# Nanobody variants against a Pelotomaculum DUF2493 protein

The site on the DUF2493 domain-containing protein from Pelotomaculum sp. posed a problem of mixed chemistry. Along a strand and its neighbouring loops and helix, backbone polar groups, hydrophobic surfaces and charges of both signs lay close together. A binder had to cover this surface while compensating the polar groups for the water it displaced.

Target sequence: MIVIICGDRNWTDEDTIDEYIKTLPPNSTIIHGNYRGVDKKAAKLGTLRGHRVIPMDAEWSKYRRGAGPIRNRRMLEEGQPDLVVAFHDDLSRSKGTADMLGQAEARGIPTEVRRSKQY

Starting nanobody (VHH) sequence: QLQLVESGGGLVQAGGSLRLSCTASGFASLMGWFRQGPGKEREFVASIAWFGGTTYYADSVKGRFTISRDNAKNTLYLQMNSLKSEDTAVYYCAAARPSYIDDVSSESGFNYWGKGTRVTVSS

Computed backbone of the complex, before any changes:
Amino acid sequence: MIVIICGDRNWTDEDTIDEYIKTLPPNSTIIHGNYRGVDKKAAKLGTLRGHRVIPMDAEWSKYRRGAGPIRNRRMLEEGQPDLVVAFHDDLSRSKGTADMLGQAEARGIPTEVRRSKQY
Amino acid sequence: QLQLVESGGGLVQAGGSLRLSCTASGFASLMGWFRQGPGKEREFVASIAWFGGTTYYADSVKGRFTISRDNAKNTLYLQMNSLKSEDTAVYYCAAARPSYIDDVSSESGFNYWGKGTRVTVSS
């Protein structure tokens, strides 16, 4: 299974991410934006559980404010994921996570959003 | 922008059946039906999520109504059986973008709405 994981760059609830990663078939692929919070935590947890982990950094110095949306498009085009999963309590506070979900939805790729345990 | 268009409403006698359809202009992981009866607030009827294919029903319709979807056609259905006069309402198709796994039945969790289709159940 190929999944994009994205979300809150200030996320601290690793258990919620691990609860999702536990459900993945063996040898799944996790694609992420390599930012702090959800991305780095998912990368760590995915590696610990034996999944393939593919970071895709945004090129901020090359594209400035367009770097995030361009990287998100690349994740969809190059990754060809089965699902996009976001971890975030309030998407109105994250243009990057909302953009990732919006691009996936426009392509007909399933999305889901998971909130922290304290939400 | 996601557009939702309902059809299949009409007049039916109590104990009868109707099937509602909703055509969407694009994909949404969570879709559902709400209804508003005369003089009442809009209330949840049923929803269906892509994640796990899970269906959710209001207690008042459980066992009588069946929600389903055809993702190839971006179409949502509501099969309504054993209709009662209390089921008289305008029925609204709704969708969530984004789709929260823990918020599948609240009105605030759905941000795209159709114009509604009227169902009248006569005695």

All structures and binding effects described here were computed, not measured. Numbering runs sequentially along each chain, without an antibody scheme. Every change was made in the binder, on the current lead, meaning the best design up to that point.

Candidate 1. Swapping in Y100E was predicted to leave the nanobody a far weaker binder than the starting design. Tyr100, in the binder's CDR3 loop, had rested against target Val113 and Arg115, whereas the glutamate variant could not be placed reliably. Any attraction to the arginine apparently failed to replace the ring's broad packing surface.

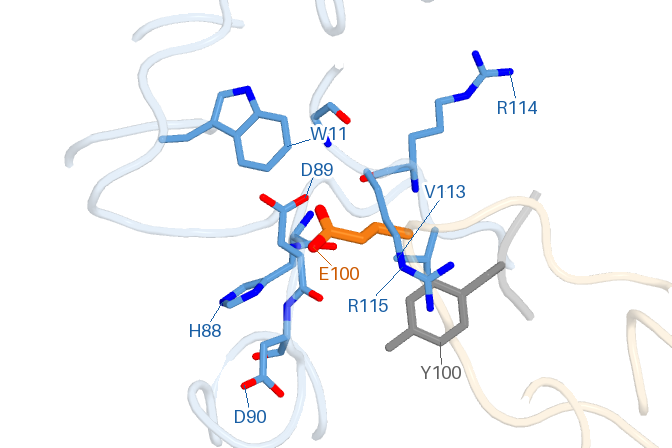
Y100E laid onto the earlier pose, with the old side chain gray, the new one orange and target residues, including Val113 and Arg115, blue. Throughout, dashed lines are the polar contacts of just the one model drawn; some don't hold up in repeat predictions, and the text doesn't count them.

Candidate 2. With I101V, predicted binding came out stronger than for the current lead. This CDR3 position kept its backbone hydrogen bond to target Val113 and its contact with Arg114, and now also touched target Glu112. Valine retains the branching that suits a strand, and its smaller size may have allowed a closer fit. I101V was carried forward.

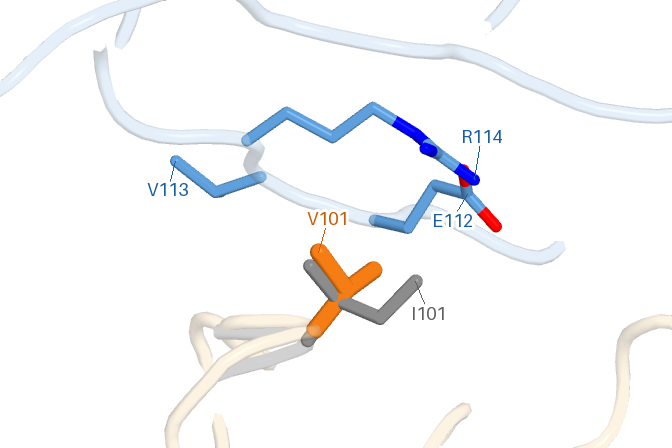
I101V beside target Glu112, Val113 and Arg114.

Candidate 3. The D102E variant was assessed next, and its computed binding was weaker than the lead's. Either acid at this CDR3 position formed a salt bridge with target Arg115, which binder Asp103 now joined. However, binder Ser99 lost its hydrogen bond to the target Thr111 backbone, and binder Phe51 moved from target Glu112 to Met1 and Leu83. The longer acid may have nudged the loop out of place.

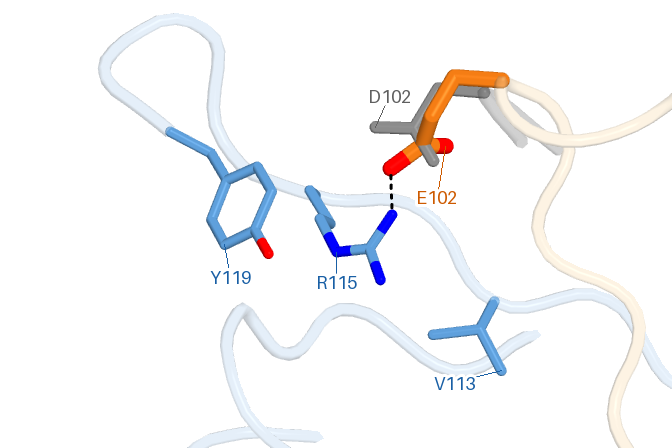
D102E near target Val113, Arg115 and Tyr119.

Candidate 4. For predicted binding, S29Y was highly detrimental. Binder Ser29, in CDR1, had hydrogen-bonded to target Thr111, including its backbone. With tyrosine, no dependable complex emerged, suggesting that a bulky ring could not fit where the small hydroxyl had approached the strand.

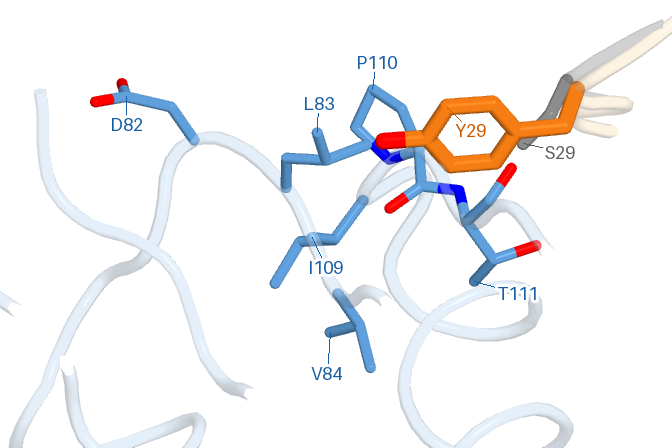
S29Y laid onto the earlier pose, near target Ile109, Pro110 and Thr111.

Candidate 5. The Y100D variant showed much poorer modelled binding. The tyrosine's packing against target Val113 and Arg115 gave way to an uncertain placement. As with glutamate, the likely cost was trading an aromatic surface for a strongly hydrated charge.

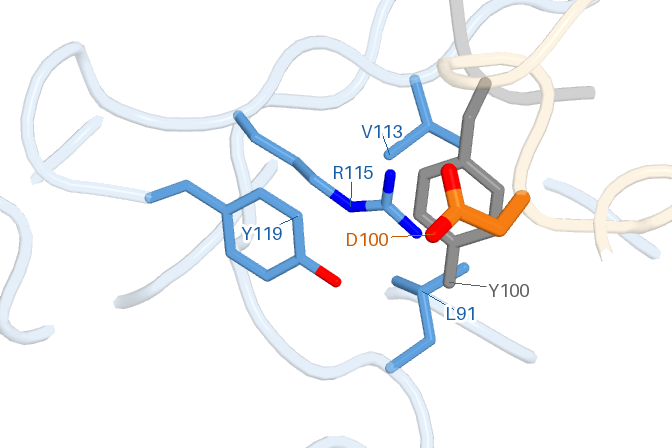
Y100D laid onto the earlier pose, near target Leu91, Val113 and Arg115.

Candidate 6. Swapping in R97I was predicted to leave an about equally good binder. Arg97, in CDR3, had lain against Glu105 on the target helix, which isoleucine only grazed, and binder Phe51 again shifted toward target Met1 and Leu83. A positive charge therefore seemed dispensable here, but with no advantage gained, the lead kept Arg97.

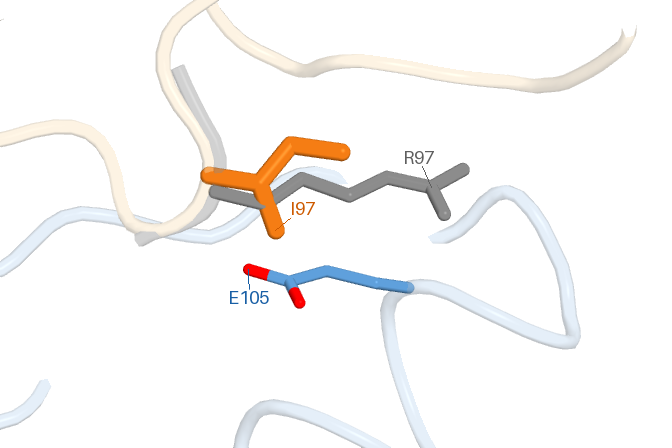
R97I beside target Glu105.

Candidate 7. With W50Y/Y100R, computed binding came out far weaker than for the current lead. Binder Trp50, in CDR2, had covered target Pro110, while binder Tyr100 had met target Val113 and Arg115. The variant had no trustworthy bound arrangement. Repulsion between the new arginine and target Arg115 was plausible, although neither change was tested alone.

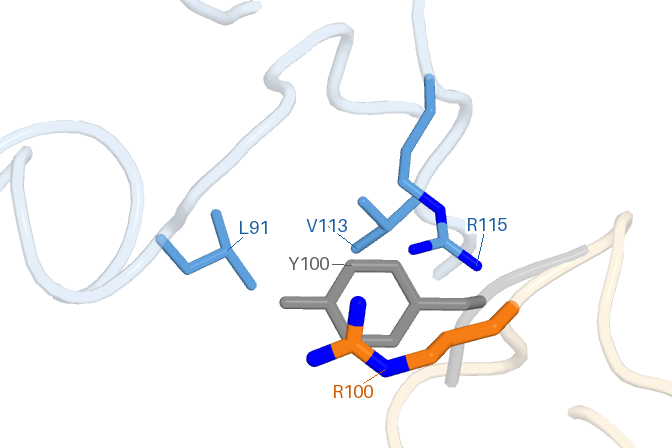
Y100R with target Leu91, Val113 and Arg115.

Candidate 8. When F27Y was assessed, its predicted binding was far weaker than the lead's. Binder Phe27, in CDR1, had sat against target loop residues Gly108 and Pro110. Tyrosine kept those contacts and added target Ile109, while binder Phe51 made the same shift as before. The contacts did not explain the loss, though partly burying an unpaired hydroxyl could have been costly.

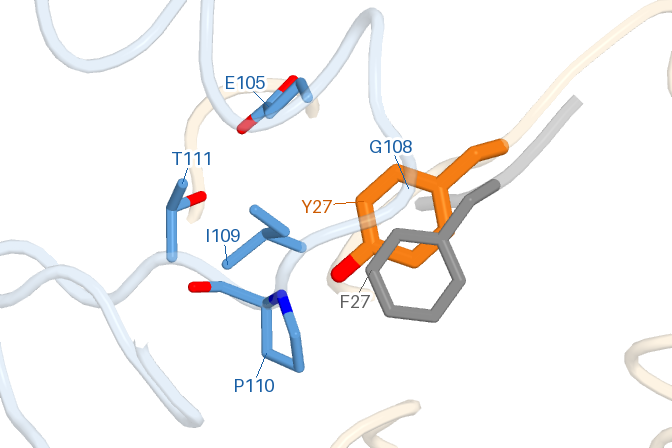
F27Y against target Gly108, Ile109 and Pro110.

Candidate 9. For modelled binding, S29L/S99G was severely detrimental. Both binder serines had hydrogen-bonded to target Thr111, and Ser99, in CDR3, had also paired with the backbone of target Val113. The variant's position could not be established. Leucine removed a hydroxyl and added bulk, while glycine probably loosened the loop, and either could have been responsible.

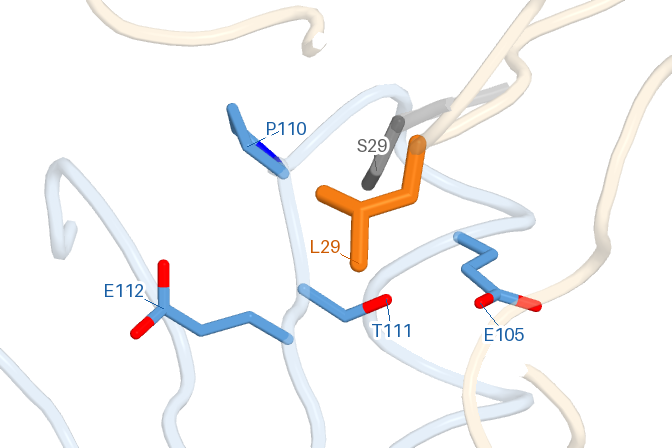
S29L laid onto the earlier pose, near target Pro110, Thr111 and Glu112.

Candidate 10. The R97L variant showed poorer predicted binding. Leucine touched target Glu105 as arginine had, so the contacts offered no explanation. Because isoleucine had been tolerated, side-chain shape seemed a likelier cause than the loss of charge alone.

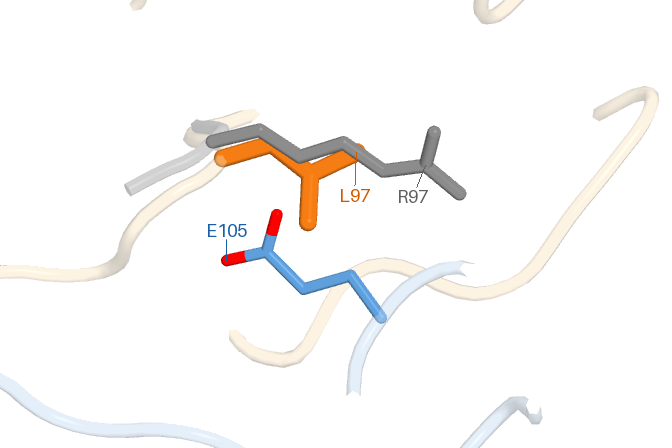
R97L beside target Glu105.

Candidate 11. Swapping in W50L was predicted to make the nanobody a stronger binder. Leucine preserved the contact with target Pro110, and neighbouring binder Phe51 left target Glu112 for Met1, Leu83 and Pro110. Binder Ser99 lost its bond to the target Thr111 backbone, and binder Asp102 its packing against target Arg115. Removing the bulky indole may have let CDR2 settle onto the nonpolar patch, outweighing those losses. W50L joined I101V in the lead.

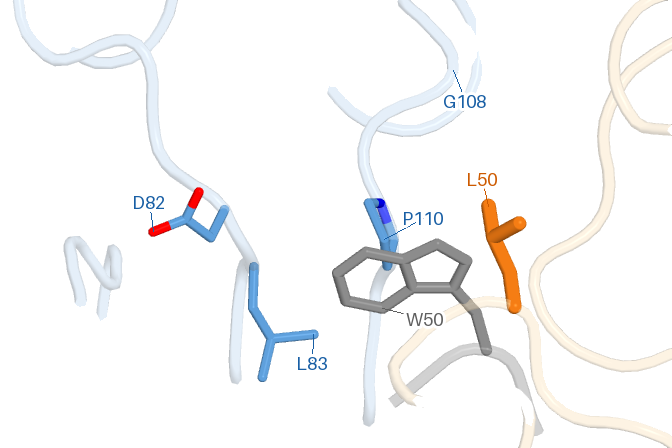
W50L near target Leu83, Gly108 and Pro110.

Candidate 12. With F51H, computed binding came out stronger than for the current lead. Histidine met target Met1, Leu83 and Pro110, as phenylalanine had. In CDR3, Ser99 gained a backbone-to-backbone hydrogen bond with target Thr111, Pro98 moved from target Leu91 to Thr111, and Asp102 again leaned on target Arg115. The smaller, more polar ring may thus have helped indirectly, by permitting better strand pairing. F51H was retained.

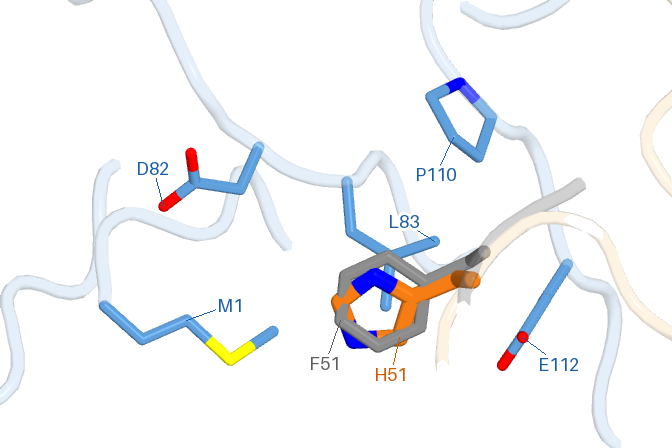
F51H among target Met1, Leu83 and Pro110.

Candidate 13. S99G was assessed on its own, and its predicted binding was far weaker than the lead's. Binder Ser99 had paired with the backbones of target Thr111 and Val113, but the variant yielded no reliable complex. Glycine can form the same bonds, so its flexibility probably made the paired conformation harder to hold.

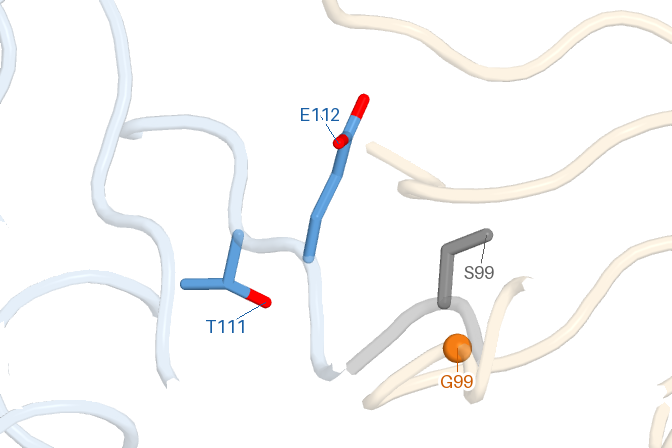
S99G beside target Thr111 and Glu112.

Candidate 14. For computed binding, F27D/R97K was strongly detrimental. In the lead, Phe27 had touched target Glu105, Gly108 and Ile109, and binder Arg97 had also met that glutamate. How the variant would sit remained uncertain. Replacing a ring with an acid near target Glu105 looked unfavourable, but its effect could not be separated from the lysine's.

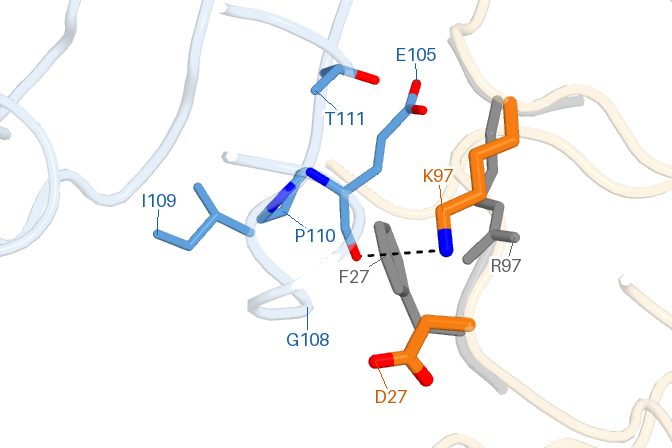
F27D/R97K near target Glu105, Gly108 and Ile109.

Candidate 15. The L50R/D103E variant showed better predicted binding. Binder Arg50 kept leucine's contact with target Pro110, presumably through its aliphatic stem. In CDR3, Asp103 had scarcely reached target Arg115, whereas the longer Glu103 formed a salt bridge with it. Binder Asp102 lost its packing there but kept its salt bridge. The added charge pairing may have helped, though neither change was isolated. Both were kept.

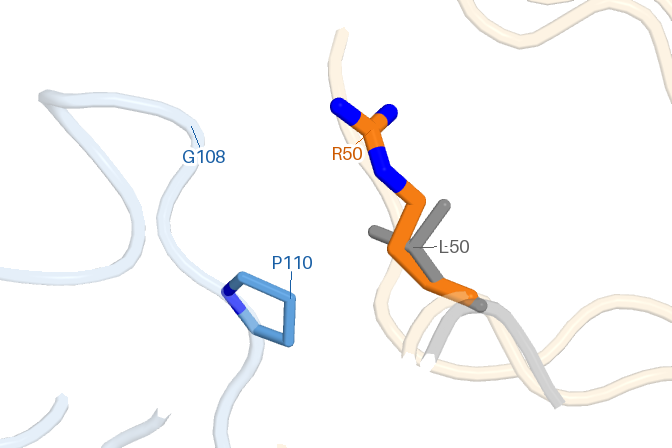
L50R beside target Gly108 and Pro110.

The best design overall was candidate 15, which carried W50R/F51H/I101V/D103E relative to the start. It was predicted to bind far better than the starting nanobody, and its interface was modelled with confidence.

Final sequence: QLQLVESGGGLVQAGGSLRLSCTASGFASLMGWFRQGPGKEREFVASIARHGGTTYYADSVKGRFTISRDNAKNTLYLQMNSLKSEDTAVYYCAAARPSYVDEVSSESGFNYWGKGTRVTVSS

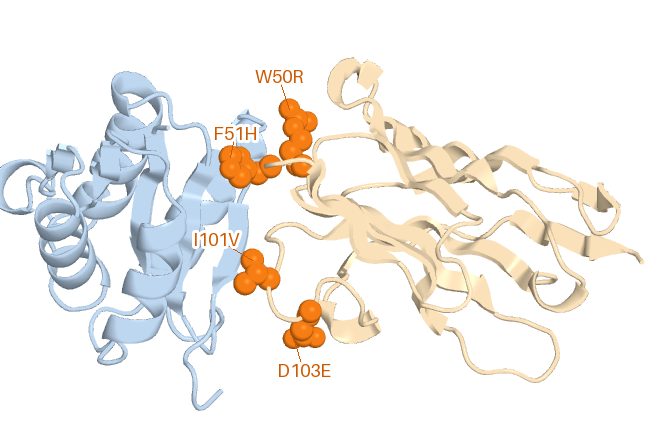
The final complex, with the target pale blue, the binder pale orange and side chains that differ from the start as orange spheres.

Overall, the predictions favoured a binder that paired its backbone with target Thr111 and Val113 through positions 99 and 101, with serine preferred to glycine at the former and valine to isoleucine at the latter. Around this core, they favoured a small hydroxyl at binder position 29, phenylalanine at 27 against the target's Gly108 to Pro110 loop, and tyrosine at 100 against target Val113 and Arg115. In CDR2, they preferred leucine to tryptophan at 50, accepted arginine there alongside binder Glu103, and preferred histidine to phenylalanine at 51. Binder Asp102 and Glu103 supplied the charge complement to target Arg115, while binder position 97 tolerated arginine or isoleucine. The predictions argued against tyrosine at binder positions 27 or 29, leucine at 97, glycine at 99, an acid at 100 and a longer acid at 102.